Q: The target is a lipoprotein: MPMRSLIVACLALSATGCNSWSLNSDLNGAYRAYDKGDCAQVMLDLSRAERRIRARPYLQPEISLLRGQCLERQSLFVDAAQTYHFIIARYPTSEYAYRAKARLETLRQLGRLSETPASASAVPTRL

The starting nanobody, numbered sequentially along its chain, is: EVQLVESGGGLVRAGGSLRLSCAASLRSSTLRIISMGWFRQDPGKEREFVAAIAASDDETSYPDSVKGRFTISKDNARNAVYLQMNNLKPEDTAVYYCAVIVRDIRPGRIYLYWGQGTQVTVSS

In silico complex, binder last:
Amino acid sequence: MPMRSLIVACLALSATGCNSWSLNSDLNGAYRAYDKGDCAQVMLDLSRAERRIRARPYLQPEISLLRGQCLERQSLFVDAAQTYHFIIARYPTSEYAYRAKARLETLRQLGRLSETPASASAVPTRL
Amino acid sequence: EVQLVESGGGLVRAGGSLRLSCAASLRSSTLRIISMGWFRQDPGKEREFVAAIAASDDETSYPDSVKGRFTISKDNARNAVYLQMNNLKPEDTAVYYCAVIVRDIRPGRIYLYWGQGTQVTVSS
Repeated sequence: MPMRSLIVACLALSATGCNSWSLNSDLNGAYRAYDKGDCAQVMLDLSRAERRIRARPYLQPEISLLRGQCLERQSLFVDAAQTYHFIIARYPTSEYAYRAKARLETLRQLGRLSETPASASAVPTRL
Repeated sequence: EVQLVESGGGLVRAGGSLRLSCAASLRSSTLRIISMGWFRQDPGKEREFVAAIAASDDETSYPDSVKGRFTISKDNARNAVYLQMNNLKPEDTAVYYCAVIVRDIRPGRIYLYWGQGTQVTVSS
């Protein structure tokens, strides 16, 4: 296996693929930790993923959704809801915003979030 | 556990209309539909939200790019969702995907399912 061929393959991938492969590895690690119920490890893996995407914010909504799901497992429902609202406000056309809306609605239907008093005046959802 | 069948795509001239349909088949009695919707995708890009309708209160949602031109509706008896697309523009050309979010009440988990997609092409 020639040394030159390995270097060329790595250089071609490092323009796009090697960095993306390492980011996918961190995200896959977070999903594996989540499946095991280890939200401390999820948060560590997501922090690494966030540092890798600072110039490419299109991955932020996926990271934030998984963070919110861990906050739900920790019964930090207000913090989870704030995370979901961030996704919806900043990334409204993302599938992760669509999923975040569903998680918020489920939390409300299960009585894990209070209705806000803002609906007492101008908000039509109380009409 | 959920199968989605889309139909109604095709080629249409700018200014024209199309109606997309999607039917969900739920394979488990513990599944409840929370929302149905539509996304669209250009090659090499992420899917973008187009429309959604909530199962519980018929609340609809649209991005600014389609508001006033697209209307989502549903038929709860058939687990179906429809997208009426009026005043179509060339930038509406994409593969349109049906989406459904279900809750499985037995484990309490939420799942997102996608259809296979239907091509919409708007010619000038």

A: All structures and outcomes here come from a prediction model rather than measurement, so real binding may differ.

Q: The first trial is S35→I/I110→V/L112→R in the binder. What happens?

A: At the start, S35 in CDR1 hydrogen-bonds to and rests against target Y98. In CDR3, I110 lies against target R103 and T106, and L112 against target Y98 and R99. The combination is predicted to be very harmful, so the starting design remains the baseline. The variant cannot be placed reliably on the target. Arginine beside target R99 could be repelled, but the three effects cannot be separated.

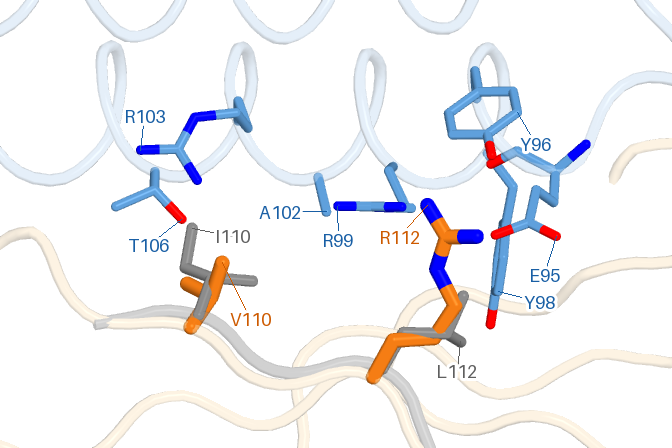
L112→R and I110→V are overlaid on the earlier pose near target Y98, R99, R103 and T106, with old side chains gray, new ones orange and target residues blue. The close-ups each come from a single predicted structure, whose polar contacts are dashed; a bond that most other predictions lack is treated as absent in the text.

Q: What about L112→D alone?

A: This replaces the leucine touching target Y98 and R99. Computed binding goes down sharply, no dependable pose emerges, and leucine stays. Aspartate might seem a natural partner for arginine, but it is short and costly to pull out of water. The site probably needs a nonpolar surface against the tyrosine ring and the arginine's carbon chain.

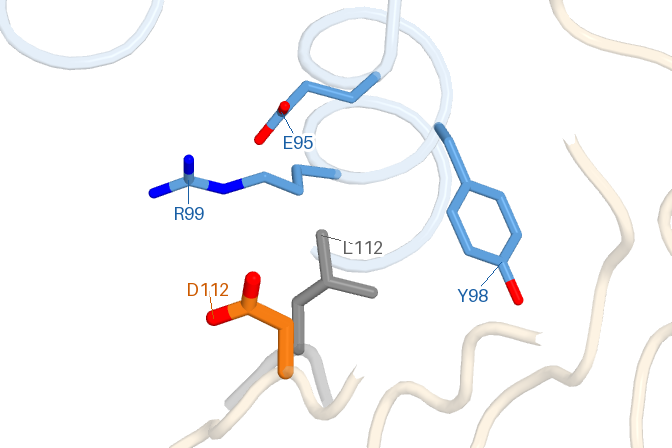
L112→D is overlaid on the earlier pose beside target E95, Y98 and R99.

Q: How does I105→T fare?

A: I105 is in CDR3 and has no consistent target contact. The substitution is predicted to be harmless but brings no gain, so it is not kept. Threonine makes no lasting contact either, which may explain the indifference.

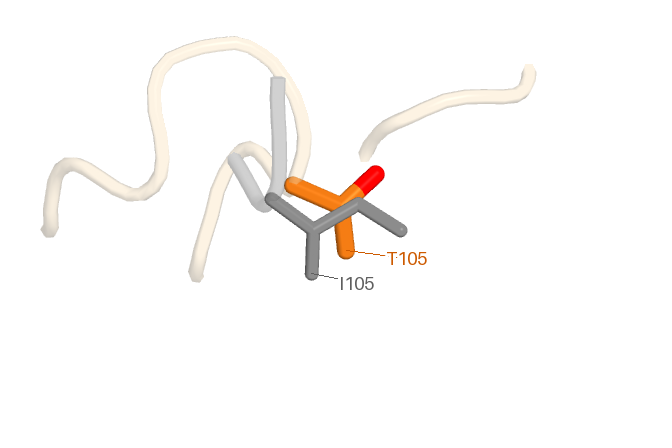
I105→T is shown with no target residue close enough to draw.

Q: And I101→E/R103→E/I110→S, all in CDR3?

A: I101 sits against target Y98 and A102, binder R103 grazes target T106, and I110 meets target R103 and T106. The modelled interaction gets much weaker, and the baseline stands. There is no trustworthy pose to inspect, but replacing two hydrophobic contacts with polar groups plausibly costs too much packing.

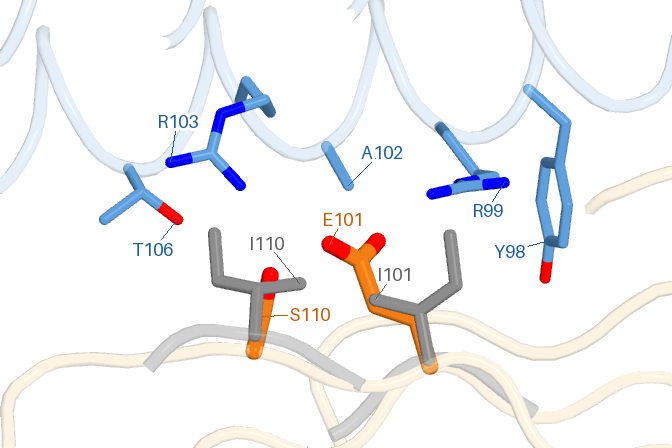
I101→E and I110→S are overlaid on the earlier pose near target Y98, A102, R103 and T106.

Q: What does I101→S do by itself?

A: It removes the isoleucine lying against target Y98 and A102. This is predicted to weaken binding greatly, and it is dropped. The binder finds no convincing placement, probably because serine is too small and polar to cover this patch of helix.

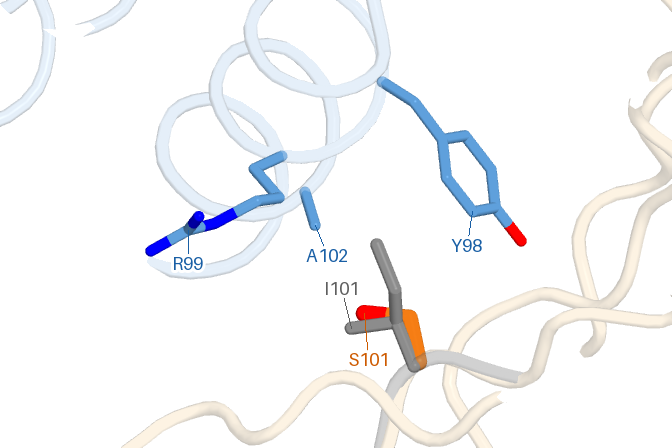
I101→S is overlaid on the earlier pose beside target Y98, R99 and A102.

Q: What comes of A54→S in CDR2?

A: A54 has no regular contact with the target. The substitution is predicted to be helpful and joins the baseline. Serine also stays clear of the target, but contacts appear elsewhere: framework F39 with target S94, binder R103 with target T106, and L112 with target E95. A small shift in seating is possible, though nothing at position 54 explains the gain directly.

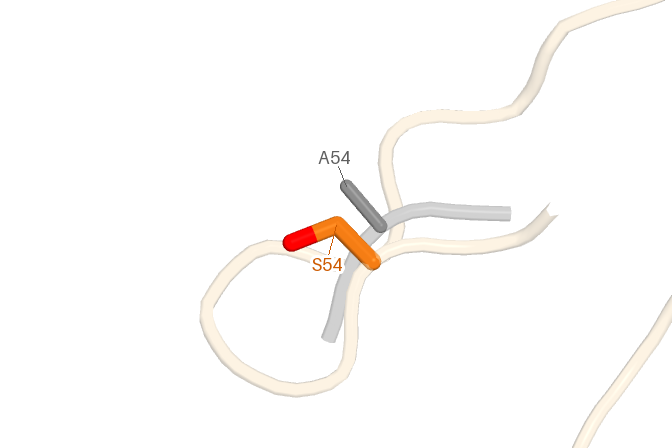
A54→S is shown with no target residue in drawing range.

Q: What about S35→G?

A: S35 touches target Y98 and hydrogen-bonds to it. The glycine variant is far inferior by the score, so serine stays. No reliable pose is found. Having no side chain, glycine may leave a gap beside the tyrosine or make CDR1 too flexible.

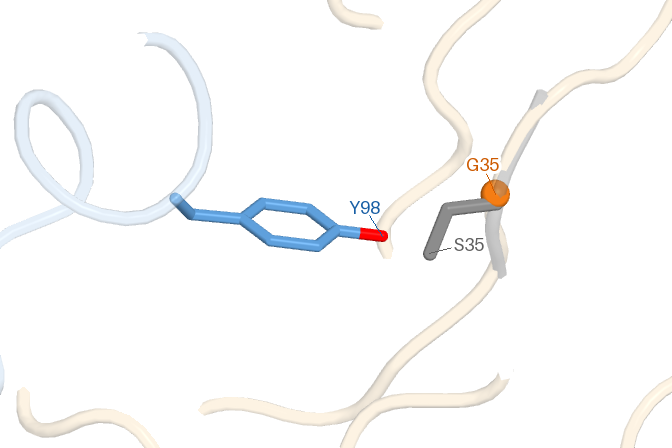
S35→G is overlaid on the earlier pose beside target Y98.

Q: How does I110→E compare with the baseline?

A: I110 rests on target R103 and T106. Computed binding is essentially unchanged, and isoleucine is retained. Glutamate still touches target R103, forms a salt bridge with it and hydrogen-bonds to target T106. In CDR2, S56 and S61 gain hydrogen bonds to target Q109 and K101 respectively, while D57 comes near the similarly charged target E105. That repulsion and the cost of dehydrating glutamate may cancel the new bonds.

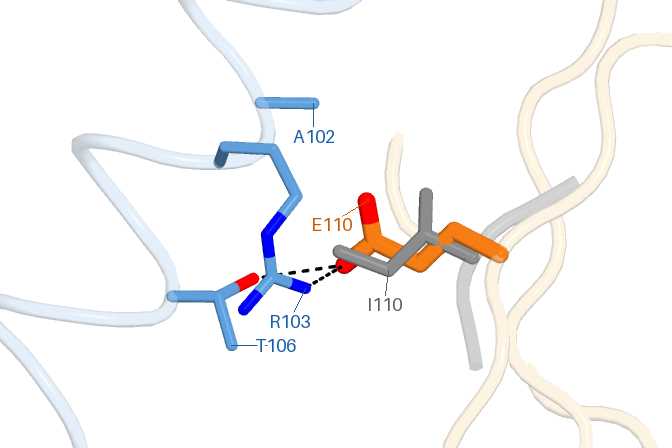
I110→E is shown with target A102, R103 and T106.

Q: What happens with M36→Y/A99→V/I101→Y?

A: M36 in CDR1 and A99 in CDR3 only brush target Y98, while I101 lies against target Y98 and A102. Together the substitutions are predicted to be very harmful, and none is kept. The variant has no credible pose. Extra bulk around target Y98 may cause crowding, although no one substitution can be blamed.

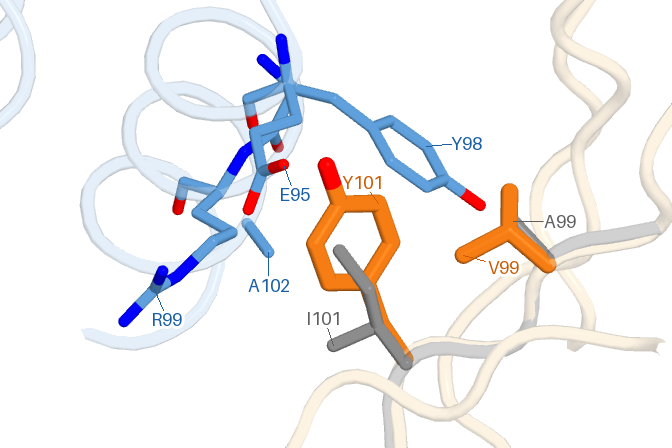
I101→Y and A99→V are overlaid on the earlier pose near target E95, Y98, R99 and A102.

Q: And the charge reversal R109→E in CDR3?

A: R109 has no stable partner on the target. The modelled interaction gets stronger, and E109 is carried forward with S54. Glutamate has no stable partner either. Binder R103 trades its contact with target T106 for a hydrogen bond to target Q109, P107 reaches target L110, and I110 adds target A102. The loop may settle differently, or a negative charge may suit the arginine-rich target surface, but no direct contact accounts for the result.

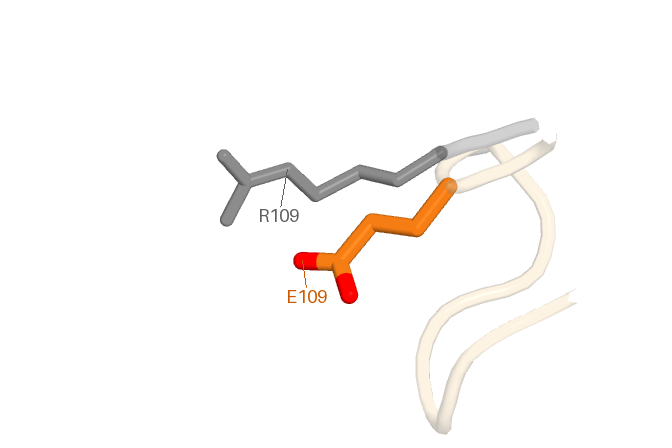
R109→E is shown with no target residue near enough to draw.

Q: What does V102→A do?

A: V102, in CDR3, makes no persistent target contact. Computed binding goes down, so valine stays. Alanine makes none either, and contacts do not explain the loss. Valine may help support the loop that positions its neighbor I101.

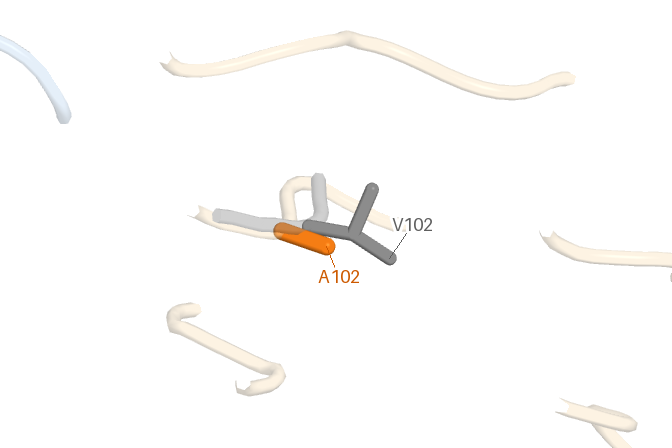
V102→A is shown without target residues, as none is close enough.

Q: How about S35→I/D58→G/I110→H?

A: S35 touches and hydrogen-bonds to target Y98, D58 in CDR2 has no steady partner, and I110 lies against target A102, R103 and T106. The trio is predicted to strengthen binding, and all three enter the baseline.

I35 gives up the hydrogen bonds but nestles against target Y98 and K101, while G58 stays out of contact. H110 touches target A102 and T106 and hydrogen-bonds to the latter. Elsewhere, I34 meets target E105, S56 hydrogen-bonds to that same glutamate, and framework F49 reaches target Y98. Binder E46, R103 and P107 lose their respective contacts with target Y58, Q109 and L110. A closer fit along the helix may outweigh those losses, but this trial cannot divide the credit.

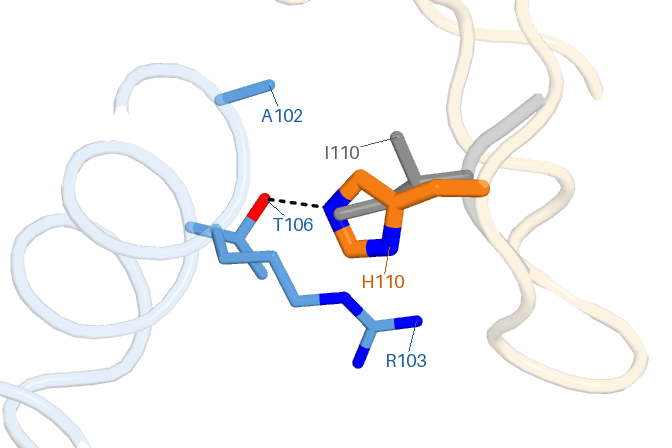
I110→H is shown with target A102, R103 and T106.

Q: What if H110→I restores the original residue there?

A: H110 has both packing against target A102 and T106 and a hydrogen bond to the threonine. The reversion is inferior by the score, so histidine stays. Isoleucine touches target A102 and R103 but misses T106. This isolates a contribution from histidine in the current baseline. Since glutamate also hydrogen-bonds to target T106 without a gain, the advantage probably lies in combining that bond with close packing.

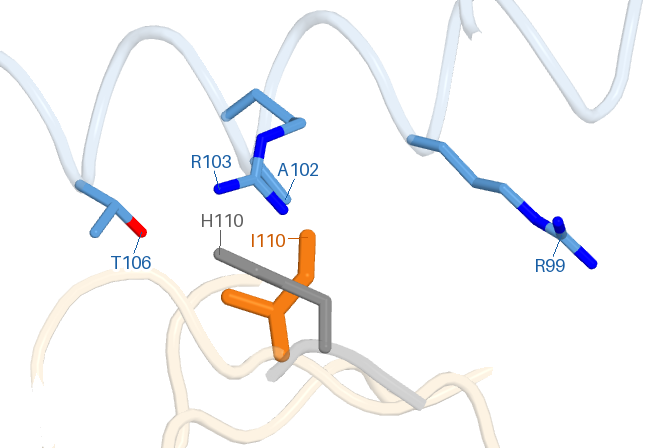
H110→I is shown with target R99, A102, R103 and T106.

Q: What is the effect of L112→Y?

A: L112 sits among target E95, Y98 and R99. The modelled interaction gets weaker, and leucine is retained. Tyrosine keeps only target R99, and H110 loses its packing against target T106, although binder R103 regains its hydrogen bond to target Q109. The long, flat side chain seems to fit less well than compact leucine.

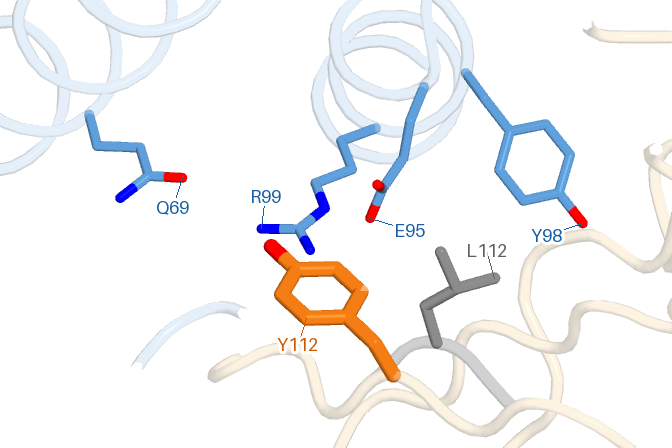
L112→Y is shown with target Q69, E95, Y98 and R99.

Q: And T30→S in CDR1?

A: T30 has no sustained target contact. The substitution is predicted to be harmless, with no benefit, and the baseline is unchanged. Serine likewise has no partner, so the missing methyl group probably matters little.

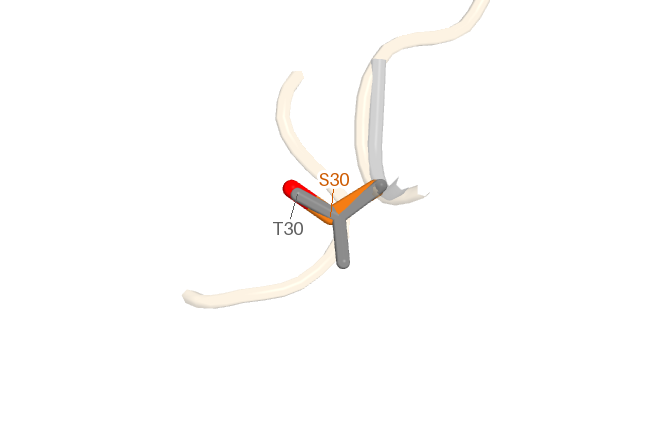
T30→S is shown with no target residue within drawing distance.

Q: What happens with G37→S/I101→D/E109→L?

A: G37 in CDR1 makes a backbone hydrogen bond to target Y98. I101 touches target Y98, R99 and A102, and E109 now just skims target R73 and R103. Computed binding goes down steeply, and the set is discarded. No pose is reliable enough to show new contacts. Aspartate at 101 is a plausible cause, given the result with serine there, but the other two substitutions may contribute.

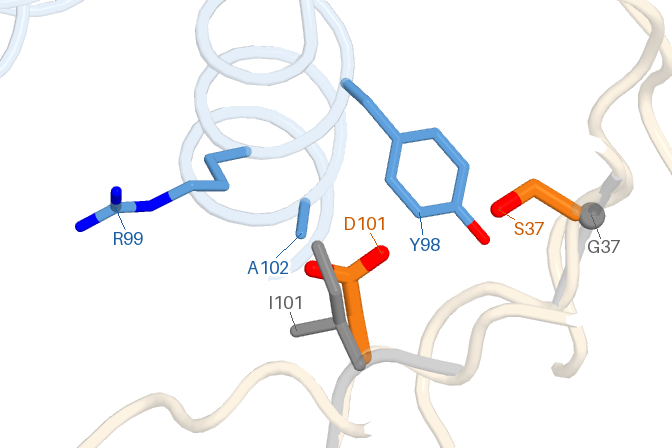
I101→D and G37→S are overlaid on the earlier pose near target Y98, R99 and A102.

Q: Which design is best overall?

A: The one carrying S35→I/A54→S/D58→G/R109→E/I110→H. It is far superior to the start by the score, and its interface is predicted with moderate confidence. Its sequence is: EVQLVESGGGLVRAGGSLRLSCAASLRSSTLRIIIMGWFRQDPGKEREFVAAISASDGETSYPDSVKGRFTISKDNARNAVYLQMNNLKPEDTAVYYCAVIVRDIRPGEHYLYWGQGTQVTVSS

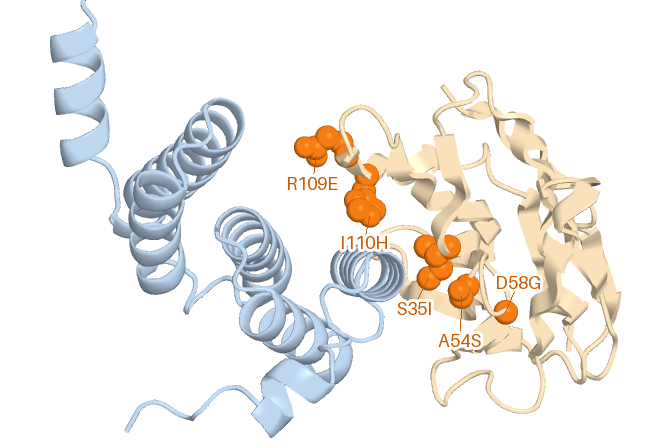
The whole final complex is shown with the target pale blue, the binder pale orange and the side chains that differ from the start as orange spheres.

Q: What does this target want from a binder?

A: The predictions favor a snug, largely nonpolar pocket around target Y98. Binder I35, F39, F49, A52, A99, I101 and L112 line it, and G37 and A99 supply backbone hydrogen bonds. The framework extends the interface, with a backbone-to-backbone hydrogen bond from F49 to target T93, and F39 and W114 against target E95.

The clearest preferences are for branched hydrophobic side chains, isoleucine at 101 and leucine at 112. Position 35 appears to need a side chain: serine serves, and isoleucine is part of the best combination. Position 110 tolerates more variety but favors histidine, which both touches and hydrogen-bonds to target T106. S54, V102 and E109 are also favored, probably for indirect reasons.

The predictions argue against serine at 101, aspartate or tyrosine at 112, glycine at 35 and alanine at 102. Combinations that put charge or much more bulk at 101 also fare poorly, so the pocket around target Y98 is best kept close-fitting and uncharged.